Client: The target is ribosomal silencing factor RsfS from Clostridia: MESNQNLAEEIGRLIDSKKGDDIVILDLRGISSVADYFVIASGNSDRQVVAIADHVEDELAKHGIYSKYKDGMKTGRWVVIDYHDILVHIFHKEERDYYNLERLWNDAKKIVLTVDSKGSIHYN

The starting nanobody, numbered sequentially rather than by an antibody scheme, is: QVQLVESGGGLVQAGGSLRLSCAASGNIFGPATMGWYRQTPGSQRELVATIKLIAGVAAGNTNYVDSVKGRFTISGDNAKNTVYLQMSSLKPEDTAVYYCNLAIKRLDDGGSYDYWGQGTQVTVSS

Co-folded model of the target and the binder:
């Protein structure tokens, strides 16, 4: 496994490839002991949320990277995938707006990802 | 999986203050409620104060039993995965064992995982 930042960014790309929206990486190092990074994204439907989560897991498994824990796949409203130092949160849009995790972590470095038509990551 | 450790109890004179801490070990992934209950011998545990957590982060949604409003404040420290109960203007009737509780909502079925600390004694002398 490469650095946790590289893995978090790769997860962001995988989410984007399945048309996940509003992809945000929070750098929690030095701020919290919960994780090094959160990767947060939205889907437009419960089925898309599940499809994004499946895609992330399937692609990472090809490289021998497996989740420790997962919850929320049955409802597709909020899926959490635990990759040890990286916590992936994929929300249905309605759930994302309600909880607004990135606002709760005001002290975290916020990396807002956009992926252009060439697959390049742009930080805002 | 999650363990809760309370601290900060003790003996204090009426009118005094104490700060209770509850540290959670382990991950809180989804919506949860963390808070404090208290119990005297022969009674049921009484809710004292709660705070909502979202993925381990205090969301600011607090609730208090009427008898402590204006005197007690619940808060969270997200960096330490810890919740505090600041107790002020303490009265002898606040004497009890204070228990930390964490109720985590499962995302798949809405069930709950409940965790309890072992308790910390608060004694308020007159």
């Amino acid at each position: 496994m490469e650095s946790n930042q590289n893995l978090a960014e790769e997860i962001g790309r995988l989410i984007d490839s399945k048309k996940g929206d509003d992809i945000v990486i929070l750098d929690l190092r030095g701020i919290s002991s919960v994780a090094d990074y959160f990767v947060i994204a939205s889907g437009n439907s419960d089925r898309q949320v599940v499809a994004i989560a499946d895609h992330v897991e399937d692609e990472l498994a090809k490289h021998g990277i497996y989740s420790k824990y997962k919850d929320g796949m049955k409802t597709g409203r909020w899926v959490v995938i635990d990759y040890h130092d990286i916590l992936v949160h994929i929300f249905h849009k309605e759930e994302r707006d309600y909880y607004n995790l990135e606002r709760l972590w005001n002290d975290a470095k916020k990396i807002v990802l956009t992926v252009d038509s060439k697959g390049s990551i742009h930080y805002n | 999986q999650v363990q809760l450790v309370e601290s900060g109890g003790g003996l204090v004179q009426a009118g005094g203050s104490l700060r209770l801490s509850c540290a959670a070990s382990g991950n809180i992934f989804g919506p949860a409620t963390m808070g404090w209950y208290r119990q005297t011998p022969g009674s049921q545990r009484e809710l004292v104060a709660t705070i909502k957590l979202i993925a381990g982060v205090a969301a600011g949604n607090t609730n208090y039993v009427d008898s402590v409003k204006g005197r007690f404040t619940i808060s969270g420290d997200n960096a330490k995965n810890t919740v505090y109960l600041q107790m002020s203007s303490l009265k002898p009737e606040d004497t009890a064992v204070y228990y930390c509780n964490l109720a985590i909502k499962r995302l798949d079925d809405g069930g709950s995982y409940d965790y309890w600390g072992q308790g910390t004694q608060v004694t308020v002398s007159s």

Consultant: Every structure and every verdict on binding here comes from computation, not measurement.

Client: What does D108L do? The binder's Asp108, in CDR3, hydrogen-bonds to the backbone of target loop residues Gly72, Met73 and Lys74, while its own backbone bonds to target Asp71.

Consultant: It is expected to reduce affinity sharply, and the nanobody cannot be placed reliably. Leucine's side chain makes no hydrogen bonds, so the hold on that loop is probably lost.

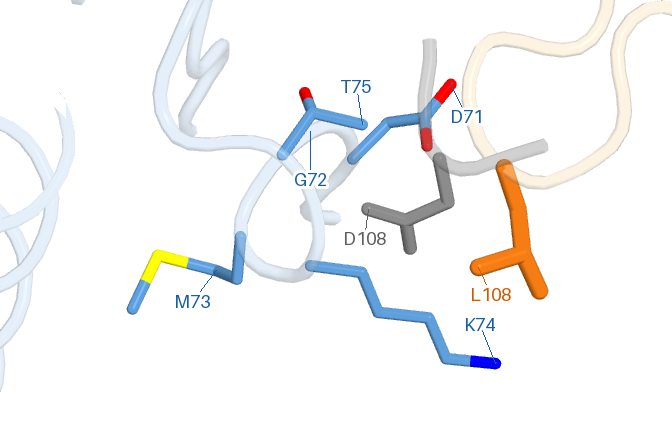
D108L overlaid on the earlier pose beside target residues Asp71 to Thr75, with the old side chain gray, the new one orange and the target blue. Only one of the repeated predictions is pictured each time, with dashes for its possible hydrogen bonds; the text counts only contacts that most of the models share.

Client: What about P31A, I54W and D108K together? Binder Pro31 touches target Trp78 and Tyr99, Ile54 touches those plus Leu101 and Leu104, and Asp108 holds the loop.

Consultant: This is a much poorer predicted binder, with no dependable binding mode. Lysine may suit the loop badly, or tryptophan may crowd its neighbors, but the effects cannot be separated.

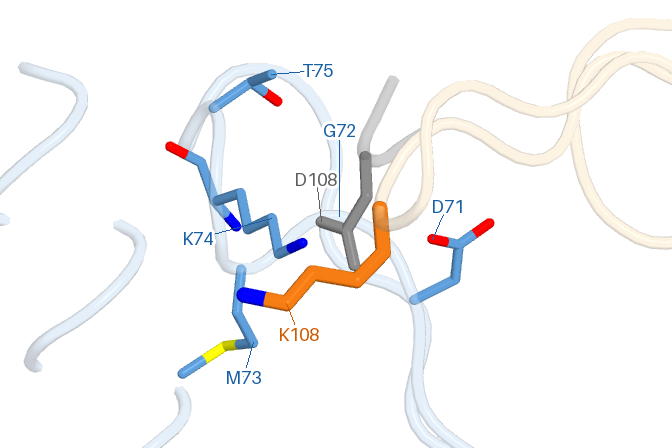
D108K overlaid on the earlier pose, with target residues Asp71 to Thr75.

Client: And L107F? The binder's Leu107 lies against target Asp71, Trp78 and Val80, with backbone hydrogen bonds to Asp71 and Thr75.

Consultant: Predicted affinity falls. The binder's placement becomes uncertain, perhaps because a rigid ring fits poorly where leucine sits.

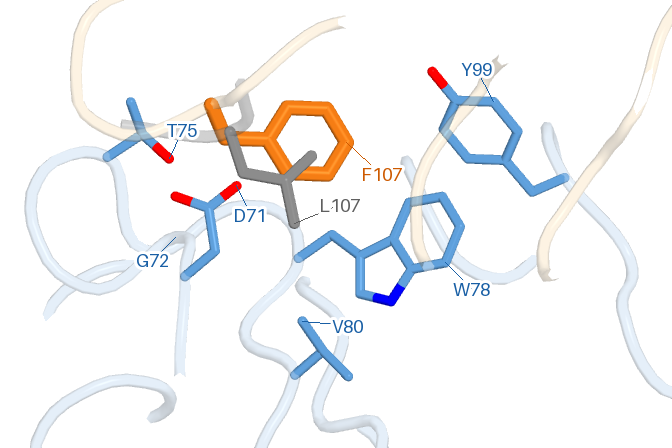
L107F with target residues including Asp71, Trp78 and Val80.

Client: How about D109G? Binder Asp109 has no consistent contact with the target.

Consultant: Expected affinity is essentially unchanged, so the starting design remains the current lead. Glycine only grazes target Thr75, and the aspartate seems dispensable.

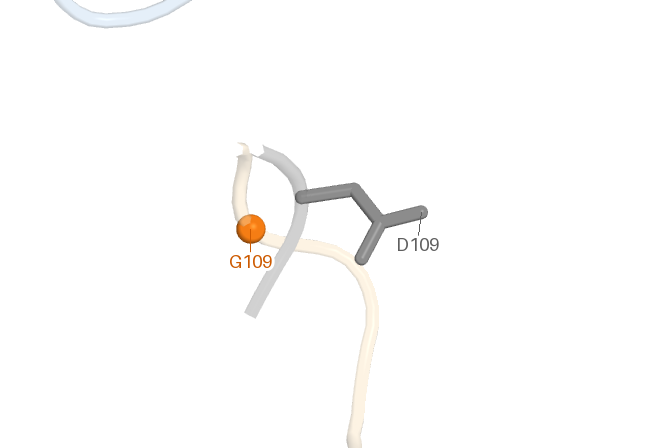
D109G, with no target residue near enough to draw.

Client: Suppose I54Q, R106H and L107G are combined. Binder Ile54 and Leu107 both meet target Trp78 and nearby hydrophobic residues, while Arg106 just brushes target Asp71.

Consultant: That is expected to reduce affinity greatly. No trustworthy complex emerges. Losing two hydrophobic side chains is a plausible cause, though no substitution can be singled out.

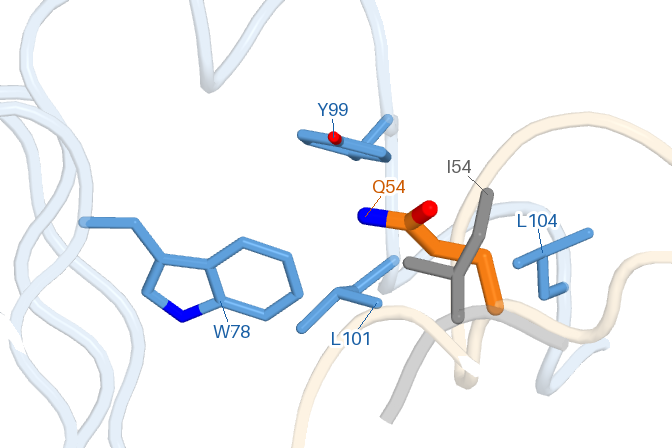
I54Q overlaid on the earlier pose, with target Trp78, Tyr99, Leu101 and Leu104.

Client: What of F29Y, L107F and D108Y? Binder Phe29, in CDR1, rests on target strand residues Tyr69, Val80, Asp82 and Leu87, while Leu107 and Asp108 engage the region around target Asp71.

Consultant: The design is a far poorer predicted binder, and its position on the target is unresolved. L107F is already unfavorable alone, and Asp108 is gone too, so this says little about Tyr29.

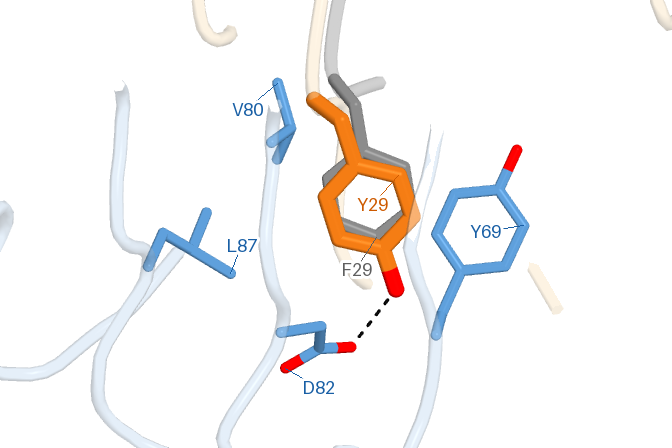
F29Y with target Tyr69, Val80, Asp82 and Leu87.

Client: And A55L? The binder's Ala55, in CDR2, touches target Trp78 and Leu101.

Consultant: It is expected to enhance affinity, and this design becomes the current lead. Leucine keeps those contacts and reaches target Phe38, His89 and Trp105, although binder framework residue Asn78 loses touch with Trp105. The larger side chain probably fills a mostly hydrophobic hollow that alanine leaves open.

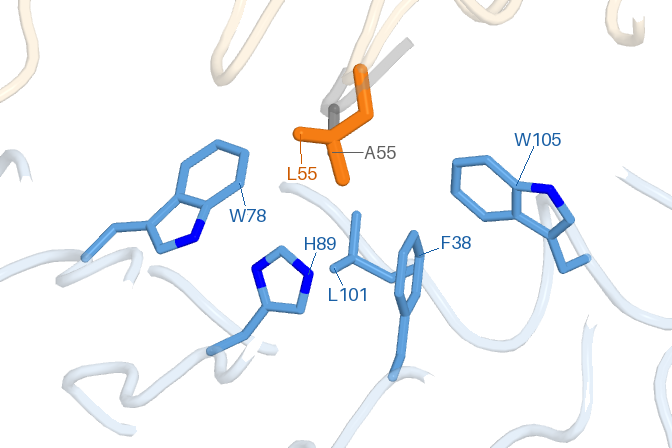
A55L with target Phe38, Trp78, His89, Leu101 and Trp105.

Client: What does L107I do? In the current lead, Leu107 sits against target Asp71 and Trp78, its backbone bonding to Asp71 and Thr75.

Consultant: Predicted affinity drops steeply. Isoleucine still meets Asp71 and Trp78 and adds target Gly72, but loses the bond to Thr75, whose backbone now bonds to binder Asp108. Branching nearer the backbone may strain CDR3, though these modest contact changes hardly explain so large a loss.

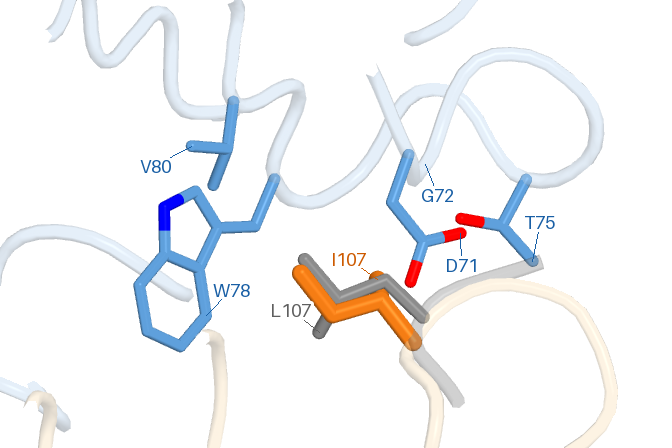
L107I with target Asp71, Gly72, Thr75, Trp78 and Val80.

Client: How does L55G fare? Binder Leu55 is surrounded by target Phe38, Trp78, His89, Leu101 and Trp105.

Consultant: It gives a poorer predicted binder. Glycine makes only faint contact there and none with His89, supporting the idea that this hollow needs filling.

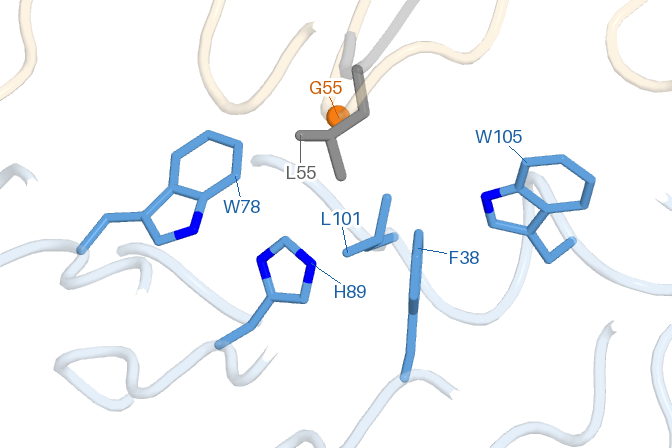
L55G with target Phe38, Trp78, His89, Leu101 and Trp105.

Client: And D108E? Binder Asp108 bonds to the target's loop backbone while lying near the similarly charged Asp71.

Consultant: This is expected to reduce affinity. Glutamate keeps the hydrogen bonds, so the contacts offer no clear explanation. It also presses against target Asp71, and its extra length may add repulsion or strain.

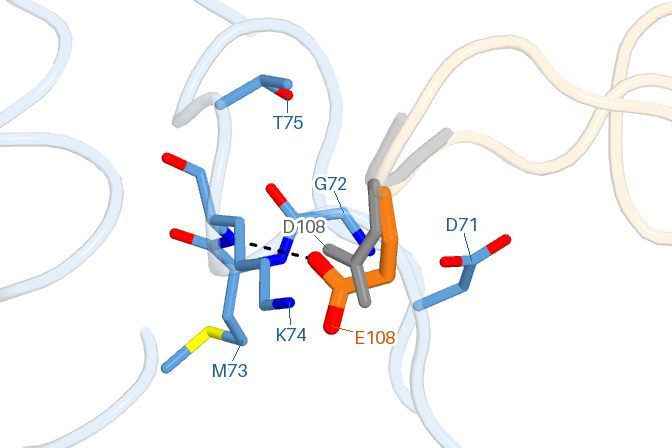
D108E with target residues Asp71 to Thr75.

Client: What about G30Y? The binder's Gly30 only skims target Trp78.

Consultant: The result is a much poorer predicted binder. Tyrosine meets target Tyr69, but binder Leu55 loses contact with target Trp105. Added bulk, or the loss of glycine's flexibility, may shift how the nanobody sits.

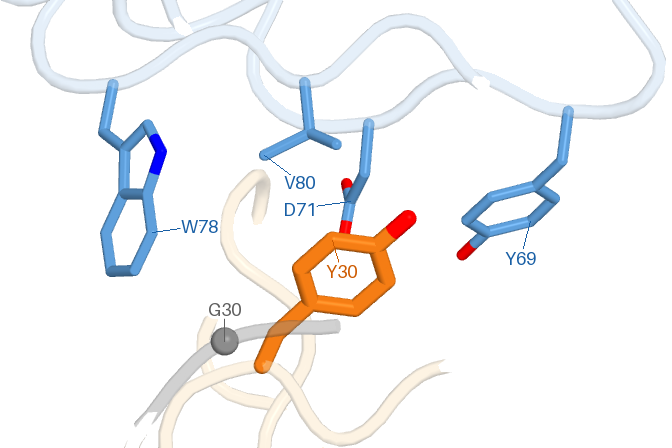
G30Y with target Tyr69, Asp71, Trp78 and Val80.

Client: What does F29Y do alone? Binder Phe29 still touches target Tyr69, Val80, Asp82 and Leu87.

Consultant: It makes a better predicted binder, so the current lead now carries F29Y and A55L. The ring gives up Leu87 but keeps its other neighbors and gains a hydrogen bond to target Asp82. The added hydroxyl probably gives that carboxylate a polar partner, which phenylalanine cannot offer.

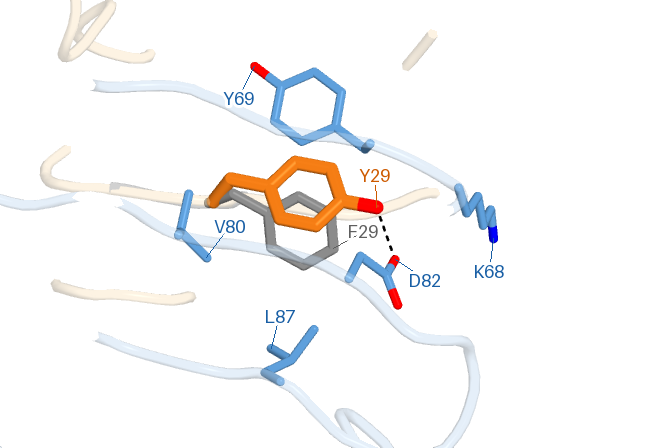
F29Y with target Lys68, Tyr69, Val80, Asp82 and Leu87.

Client: And Y29F, D109G and S112G together? Binder Tyr29 bonds to target Asp82, while Asp109 and Ser112 have no lasting target contacts.

Consultant: They are expected to reduce affinity substantially. Phe29 regains target Leu87 but loses Val80 and the bond to Asp82. Gly109 brushes target Thr75, and Gly112 stays clear. The lost bond probably contributes, and two glycines might also loosen CDR3.

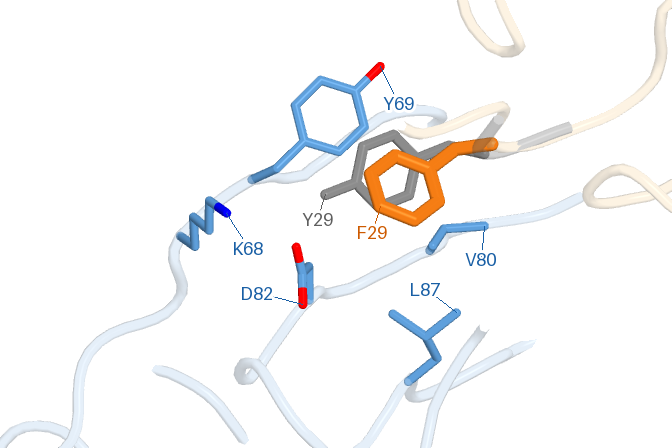
Y29F with target Lys68, Tyr69, Val80, Asp82 and Leu87.

Client: How about V57P? The binder's Val57, in CDR2, leans on target Trp105.

Consultant: Predicted affinity is far lower. Proline meets target Tyr98 instead, and binder Ala79 gains contact with Trp105 and a backbone bond to target Ser32. Meanwhile, binder Ile54 loses target Tyr99 and Leu104, and Leu55 loses target Phe38. Proline's constrained backbone may reshape CDR2 and displace its hydrophobic residues.

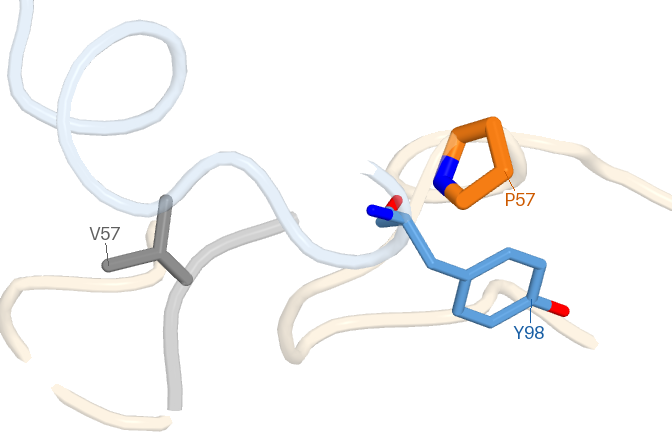
V57P beside target Tyr98, with the old binder overlaid on the new pose.

Client: And Y29N? Binder Tyr29 lies against target Tyr69, Val80 and Asp82, hydrogen-bonding to the aspartate.

Consultant: That design is a far poorer predicted binder. Asparagine retains only Tyr69. Although polar, it is probably too short to cover Val80 or reach Asp82.

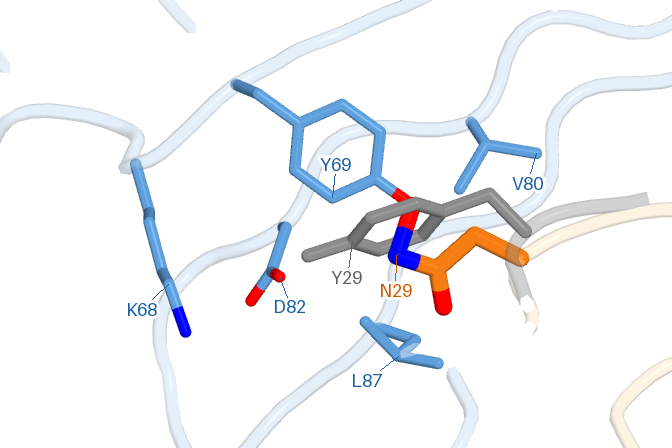
Y29N with target Lys68, Tyr69, Val80, Asp82 and Leu87.

Client: What about V57Q, A58V and D109G? Binder Val57 touches target Trp105, while Ala58 and Asp109 make no stable contact.

Consultant: Together they are expected to enhance affinity, and the design becomes the current lead. Gln57 keeps Trp105, settles against target Leu104 and hydrogen-bonds to its backbone. Val58 lightly touches Leu104, and Gly109 grazes target Thr75. The new bond is a plausible contributor, and D109G alone makes little difference in the starting design, but neither CDR2 substitution is assessed separately.

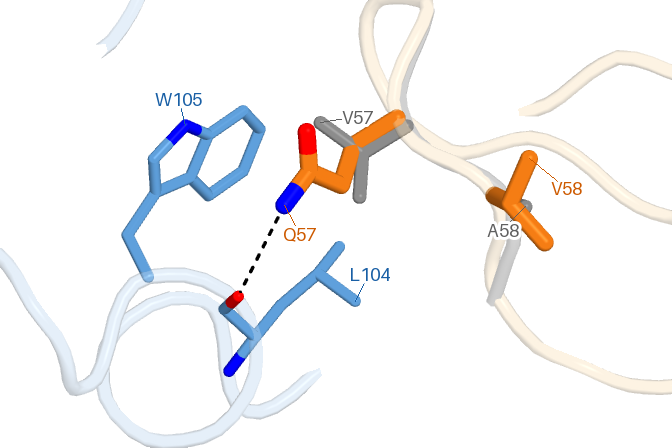
V57Q and A58V with target Leu104 and Trp105.

Client: Which design is best overall?

Consultant: The one carrying F29Y, A55L, V57Q, A58V and D109G. It is a far better predicted binder than the start, with a confidently modelled interface. Its sequence is: QVQLVESGGGLVQAGGSLRLSCAASGNIYGPATMGWYRQTPGSQRELVATIKLILGQVAGNTNYVDSVKGRFTISGDNAKNTVYLQMSSLKPEDTAVYYCNLAIKRLDGGGSYDYWGQGTQVTVSS

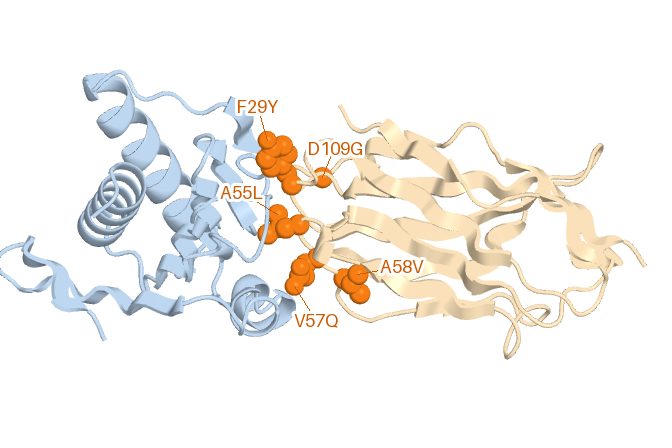
The whole final complex, with the target pale blue, the binder pale orange and side chains that differ from the start as orange spheres.

Client: So what does this target want from a binder?

Consultant: The predictions favor hydrophobic coverage around target Trp78, supported by well-placed hydrogen bonds. In CDR1, that means tyrosine at 29, whose ring covers the strands and whose hydroxyl can reach target Asp82. In CDR2, they favor leucine at 55 to fill the hollow, and glutamine at 57, accompanied by Val58, to reach the backbone of target Leu104. Binder Pro31 and Ile54 supply nonpolar contact around target Tyr99, though neither is varied alone. In CDR3, they favor leucine at 107 against target Trp78 and aspartate at 108 against the target's loop backbone; even isoleucine and glutamate, respectively, fall short.

The binder substitutions they disfavor include a short polar residue at 29, tyrosine at 30, glycine at 55, proline at 57, phenylalanine at 107 and a nonpolar side chain at 108.